Design review of a minibinder against a Mg chelatase-related protein

The target was a Mg chelatase-related protein C-terminal domain-containing protein from the Microgenomates group, possibly a single domain of it.

Target sequence: MTIDELLPRVEYSALLCLNRASEQFAFSYRRYESMLRISYTIASLDQSDIVTKHQLLEALQYREQRI

Starting binder sequence: DDDDDDDDEEREEVRILIKILARRLGRLVKKHGNKKGAKAIEKIIAMVEEKAARLKSRVTSPEFMKILKKAQEKFLKIIAQ

Predicted complex (target, then binder):
């Protein structure tokens, strides 16, 4: 799925968190898109059509705790 | 070098999602106290890793998402027995 397909399914609070992390860690476009895809997949495992802050934070833990 | 970034990013996505699945399955086993579930986690994760390795450049596509969903469903059936 592309960013254009994913963004409508992302809760605003989750998007704020992703954007702040992207700025703080200098995400490339591909990593930003990857984080959206990971978060959406987690939401799907939770039977949710919407990426909430919870799913995004879970995805961030696995990528950003190395820094 | 930039082309390699695409492949590295997809590998990292797969690795992260498989780790997330493994942790979620582990929480289900702990919640149910099911020893059969603990052994089933290893089998389910191995199956997902094998299927992911066969998916080329679209590992994080809808196809991989279906693999993860089916793995979770299969695991839930195992622990429900």

All structures and effects on binding described here were computed, and none was measured.

The first step made the binder replacements D6E and K19L, and the predicted binding outlook was neutral. Both lay in helix 1. D6 had formed a salt bridge with target R30, which the longer glutamate only grazed, while leucine rested on target Y62 as lysine had. Neither replacement was kept.

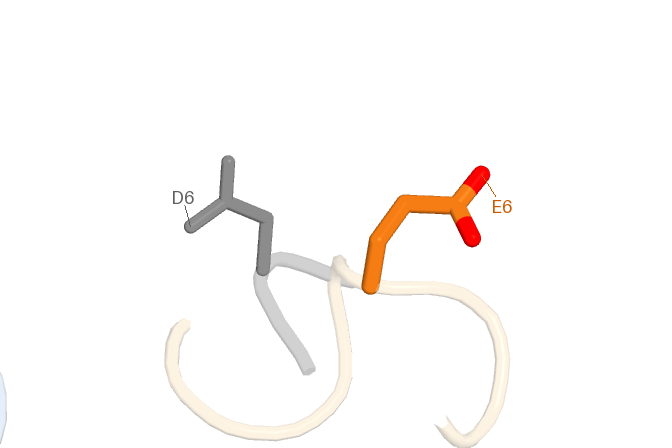
D6E, with the old binder laid onto the new pose, the old side chain gray and the new one orange; no target residue (otherwise blue) is near enough to be drawn. Each close-up shows one of several predicted models, with close polar atoms joined by dashes; the text counts only contacts that most of the models share.

The second step evaluated D2E and K43R, and the result was predicted to bind more tightly than the parent sequence. Neither position, in helices 1 and 2 respectively, held a steady target contact before or after. Elsewhere, binder V59 gained a backbone hydrogen bond with target T41 and binder I20 reached target E58, while binder R58 came close to the like charge of target R37. Any benefit was presumably indirect. This design became the parent sequence.

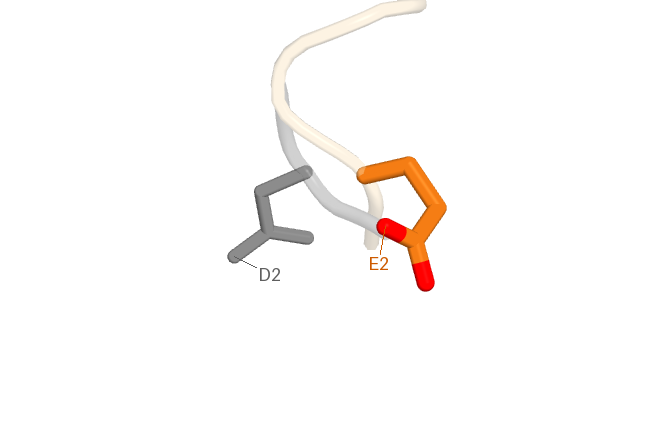
D2E, with no target residue near enough to be drawn.

The predicted effect of E9Q and R24K, judged against the parent sequence, was a reduction in binding. In helix 1, E9 had formed salt bridges with target R31 and R63, which neutral glutamine gave up while hydrogen bonding to the backbone of target R30. K24 preserved the arginine's salt bridges with target D46 and E58. The lost charge at position 9 was the likelier cause, and the pair was dropped.

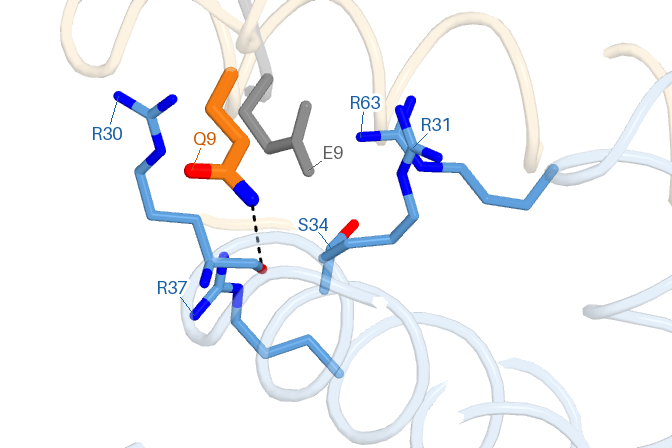
E9Q beside target R30, R31, S34, R37 and R63.

Predictions for D6S, L17M and R58M placed the next design below the parent sequence. Serine lost the salt bridge with target R30. Methionine at 17, in helix 1, kept the leucine's contacts with target I38 and T41 and also reached R37. Removing the binder's loop arginine ended its likely repulsion with target R37, but any relief was apparently outweighed. All three were discarded.

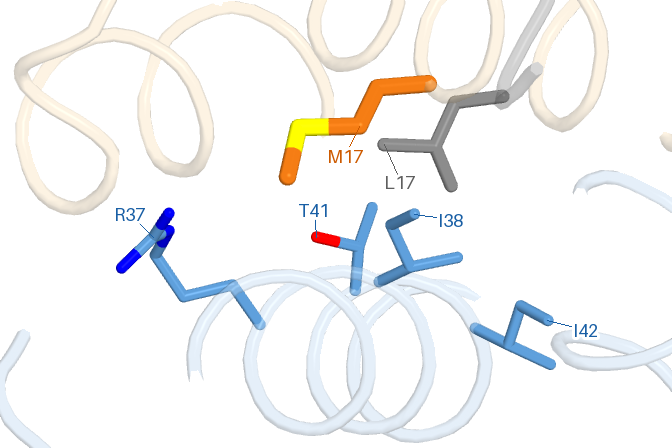
L17M beside target R37, I38, T41 and I42.

E13L, R58Q and L68I together gave a worse predicted binder. In helix 1, E13 had hydrogen bonded to target S34 and paired with R37, whereas leucine kept only the contact with I38. Binder Q58 made no steady contact, and I68 in helix 3 sat more firmly on target T41 and L45. The polar bonds lost at 13 plausibly mattered most. The parent sequence stood.

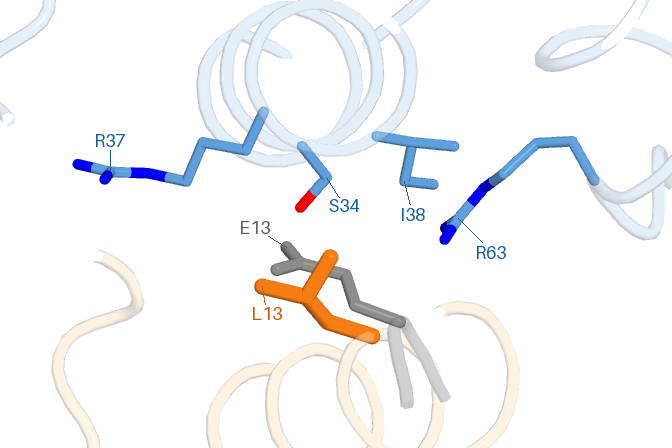
E13L beside target S34, R37, I38 and R63.

E13W, R23W and V59Y seemed, in the model, to hurt binding severely. They put large aromatic rings where E13 had bonded to target S34 and R37, R23 had bonded to target Y62, and V59 had lain against target R37. No reliable pose emerged, so crowding was only a possible explanation. The set was rejected.

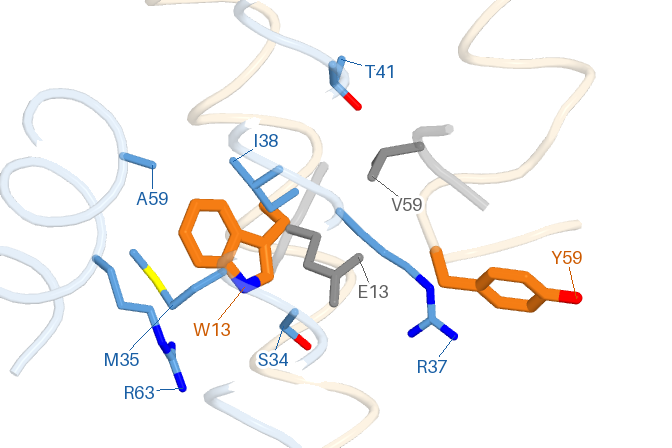
E13W and V59Y, with target residues including S34, R37, I38 and T41.

For L17M and K19F, the predicted outlook was neutral. M17 touched target T41 and I42 where leucine had touched I38 and T41, and phenylalanine took over the lysine's contact with target Y62. Both positions appeared to tolerate these hydrophobic side chains without profiting from them, and the parent sequence was unchanged.

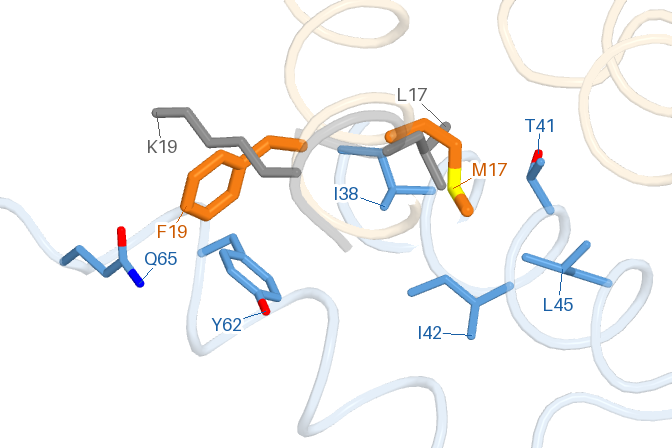
L17M and K19F, with target residues including I38, T41, I42 and Y62.

The next step evaluated E13I, I20L and F64N, and the design was expected to bind far more loosely than the parent sequence. Isoleucine could not supply the polar bonds of E13. Binder I20 had fitted against target I42, E58 and Y62, and binder F64, in helix 3, against T41. The model found no dependable pose, leaving the contributions unresolved, and none was kept.

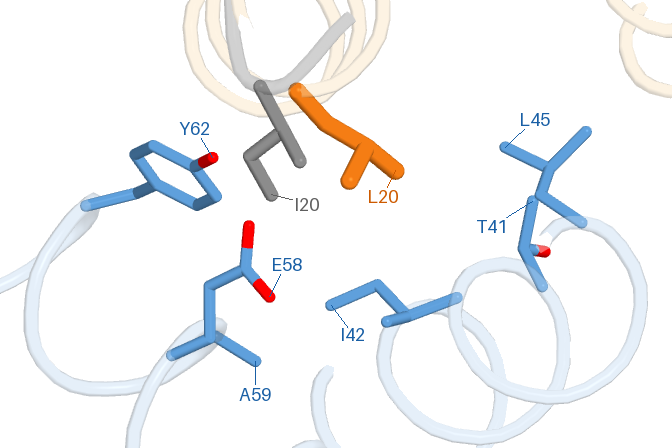
I20L, with target residues including I42, E58 and Y62.

The predicted effect of R11K, E12W and K19R, all in helix 1, was an improvement. E12 had only brushed target R63, but tryptophan nestled among target R31, S34, M35, I38, R63 and I67 and hydrogen bonded to the backbone of Q65. Its broad ring suited a patch made of hydrophobic side chains and arginine stems, with the indole NH available as a donor. Binder K11 and R19 made only glancing contacts, so W12 was the probable source of the gain, though it was not tested alone. All three entered the parent sequence.

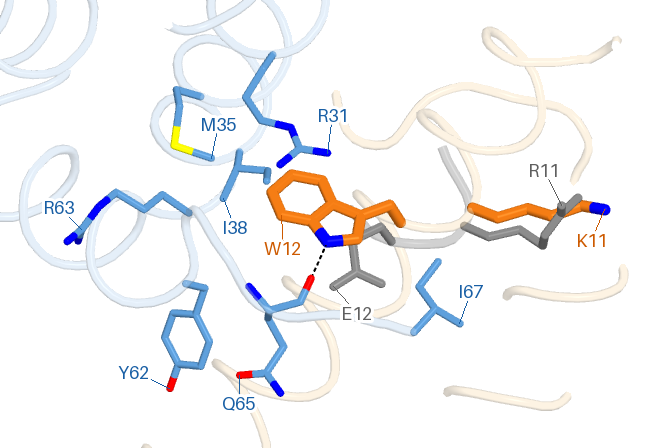
E12W and R11K, with target residues including R31, M35, I38, R63, Q65 and I67.

R15Q, L17T and M47L were computed to rank above the parent sequence. Q15 lay against target I67 as arginine had, the smaller T17 drew back from target I38 and T41, and position 47 in helix 2 remained without a steady contact. Elsewhere, binder D5 gained a salt bridge with target R30, and binder R19 a hydrogen bond to the backbone of target R66. Shedding a positive charge near this arginine-rich surface may have helped. The replacements were carried forward.

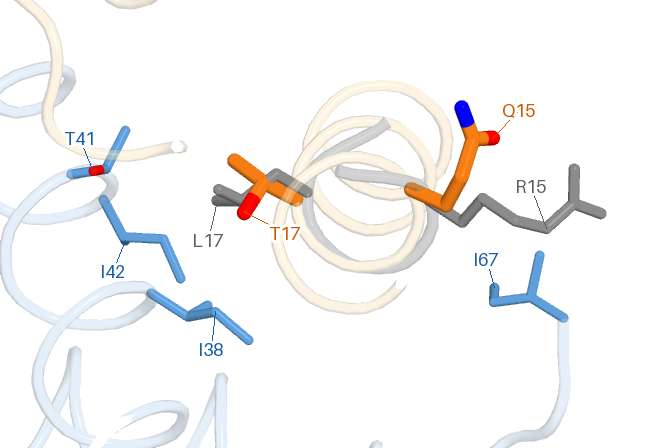
L17T and R15Q beside target I38, T41, I42 and I67.

E13Q with F64Y made a much worse predicted binder. Glutamine kept the hydrogen bond to target S34 but lost the salt bridge with R37, while binder position 64 had no steady contact with either ring. Because glutamine nearly matches glutamate in shape, this pointed to the charge at 13, although an indirect effect of Y64 could not be excluded. Both were dropped.

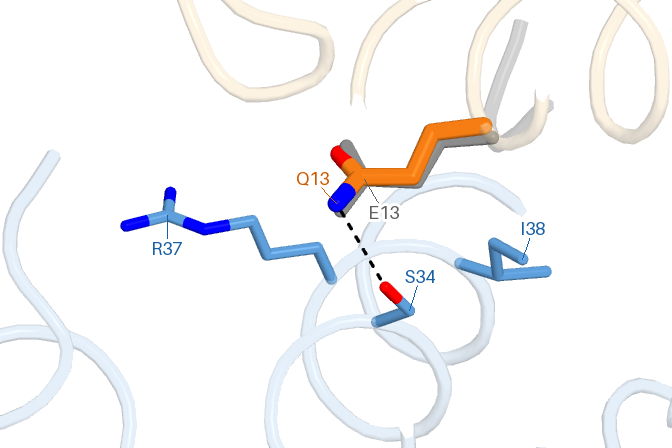
E13Q beside target S34, R37 and I38.

E9F, I16V and R19E appeared to damage predicted binding badly. F9 lay on target R30 and R31 without the glutamate's salt bridge to R31 or hydrogen bond to S34. The shorter V16 kept target I38 and Y62 but lost Q65, and E19 moved to target Y62, giving up the bond to the R66 backbone. Each loss could have contributed, and the parent sequence was retained.

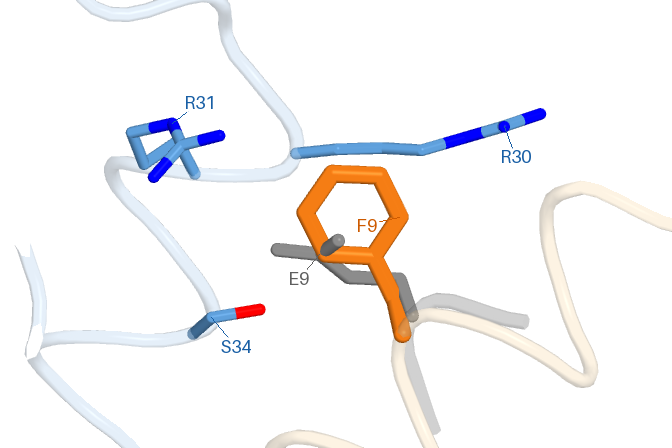
E9F beside target R30, R31 and S34.

The predicted outlook for D5E, D6E and L68A was neutral. E5 maintained a salt bridge with target R30, perhaps covering for E6, which again only grazed it. Binder L68 had scarcely met target T41 and L45, so alanine had little to lose there. These replacements were not adopted.

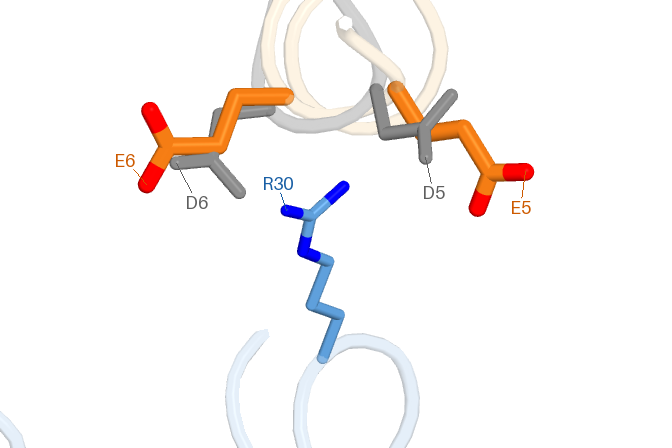
D5E and D6E beside target R30.

Next came R19K, T60P and M65R, giving a far looser predicted binder than the parent sequence. K19 hydrogen bonded to target Q65 but lost the R66 backbone. In the binder's loop, proline abolished the threonine's contacts with target M1 and R37. In helix 3, arginine abandoned the surface of target Y40, T41 and S44 that methionine had covered. Losing both of these outlying supports probably contributed, and the set was discarded.

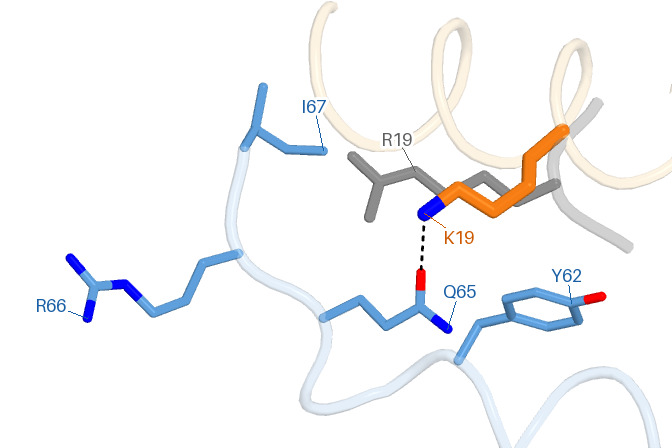
R19K beside target Y62, Q65, R66 and I67.

The computed effect of R24L and L68W was a large reduction in binding. Leucine could not replace the salt bridges from R24 to target D46 and E58, and tryptophan added bulk at the edge of the interface near target L45. Either might have been responsible, since no trustworthy pose was obtained. Neither was kept.

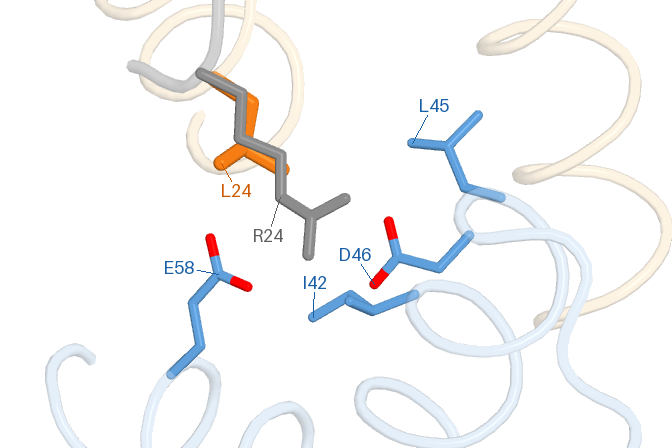
R24L, with the variant laid onto the earlier design's pose, beside target I42, L45, D46 and E58.

Predictions put I16M, R19K and R24K far below the parent sequence. M16 lost the isoleucine's contact with target I38, and K19 exchanged target Q65 and R66 for Y62. K24 again preserved both salt bridges, which made positions 16 and 19 the stronger suspects without clearing it. The parent sequence stood.

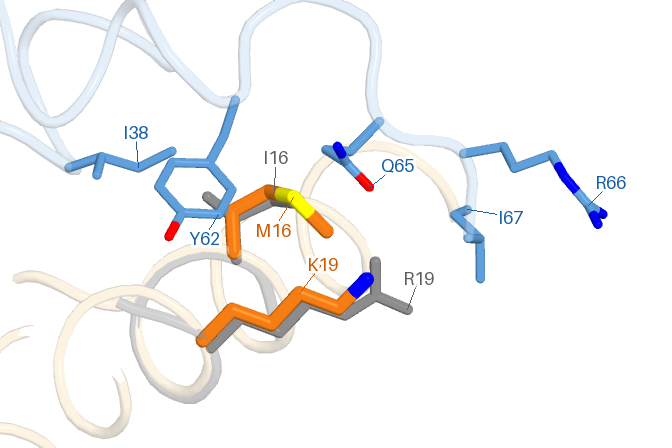
I16M and R19K beside target I38, Y62, Q65, R66 and I67.

I16Y, R23I and Q72I yielded a much worse predicted binder. Tyrosine reached target M35 and A59 and hydrogen bonded to the target backbone at A59, Y62 and R63. I23 traded a hydrogen bond with target Q61 for contact with Y62, and I72 in helix 3 settled on target L45. Meanwhile binder W12 lost its bond to target Q65, and binder Q15 left target I67. The bulky tyrosine may have gained its contacts at its neighbours' expense, and the set was rejected.

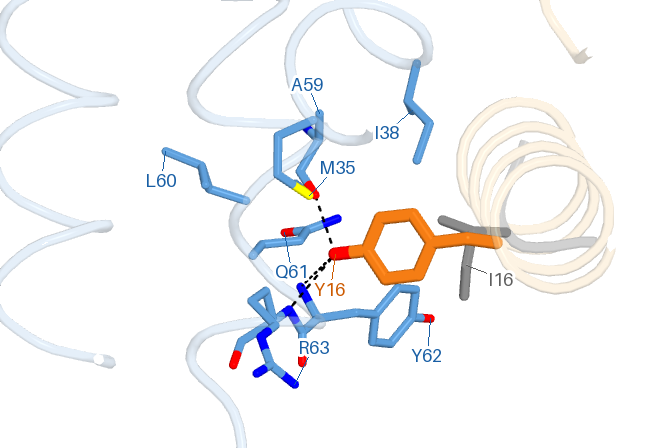
I16Y, with target residues including M35, I38, A59, Y62 and R63.

W12E, R19K and K69R seemed to hurt predicted binding greatly. E12 formed salt bridges with target R31 and R63 but gave up the tryptophan's broad hydrophobic contact and its backbone hydrogen bond. K19 again shifted to target Y62, and R69 in helix 3 lost the lysine's contact with target S44. Charge pairing apparently could not substitute for filling the patch at 12, though the other replacements may have shared the blame. None was kept.

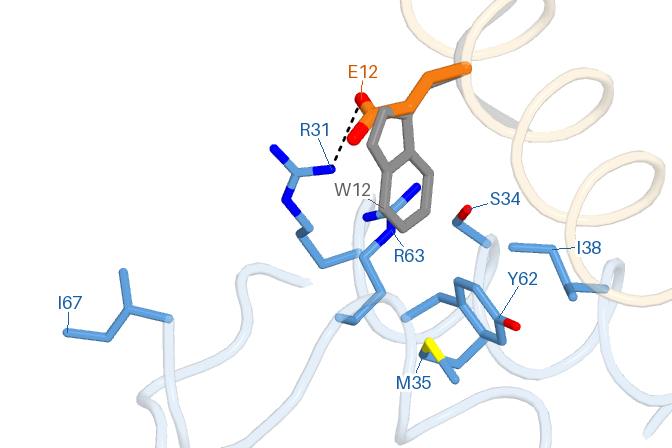
W12E, with target residues including R31, M35, I38, R63 and I67.

The best design overall came from the tenth step and carried D2E, R11K, E12W, R15Q, L17T, K19R, K43R and M47L. It was predicted to bind far better than the start, with a confidently modelled interface.

Final binder sequence: DEDDDDDDEEKWEVQITIRILARRLGRLVKKHGNKKGAKAIERIIALVEEKAARLKSRVTSPEFMKILKKAQEKFLKIIAQ

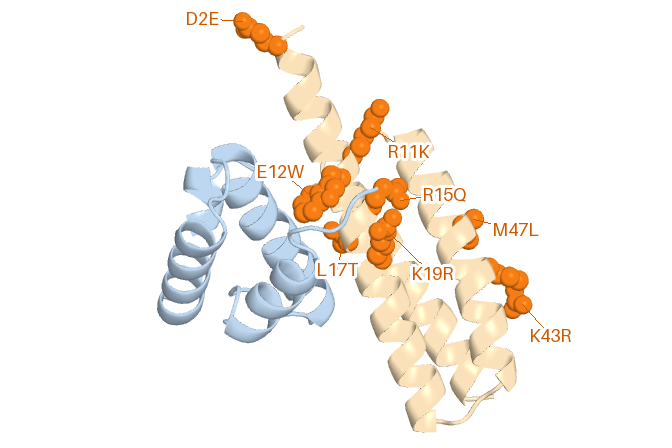
The final complex, with the target pale blue, the binder pale orange and the side chains that differ from the start as orange spheres.

Taken together, the predictions favored a binder whose first helix matched the target's charges on either side of a hydrophobic centre. At one end they favored an acid at 5 or 6 for target R30, and glutamates at 9 and 13 for target R31, S34 and R37. At the other they favored arginine at 24 for target D46 and E58. Between these, the preferred side chains were tryptophan at 12 for the patch around target M35, I38 and I67, isoleucines at 16 and 20 against target I38, I42 and Y62, and arginines at 19 and 23 reaching target R66 and Q61. Binder V59, T60 and M65 added support around target M1, R37 and T41, while position 17 accepted varied side chains and 68 tolerated alanine.

The predictions argued against neutralising binder E9 or E13, replacing I16, removing the charge at 24, or giving up W12 and R19 once they were in place. Every step combined replacements, so these preferences remain inferences, best supported where they recurred, as with the glutamate at 13.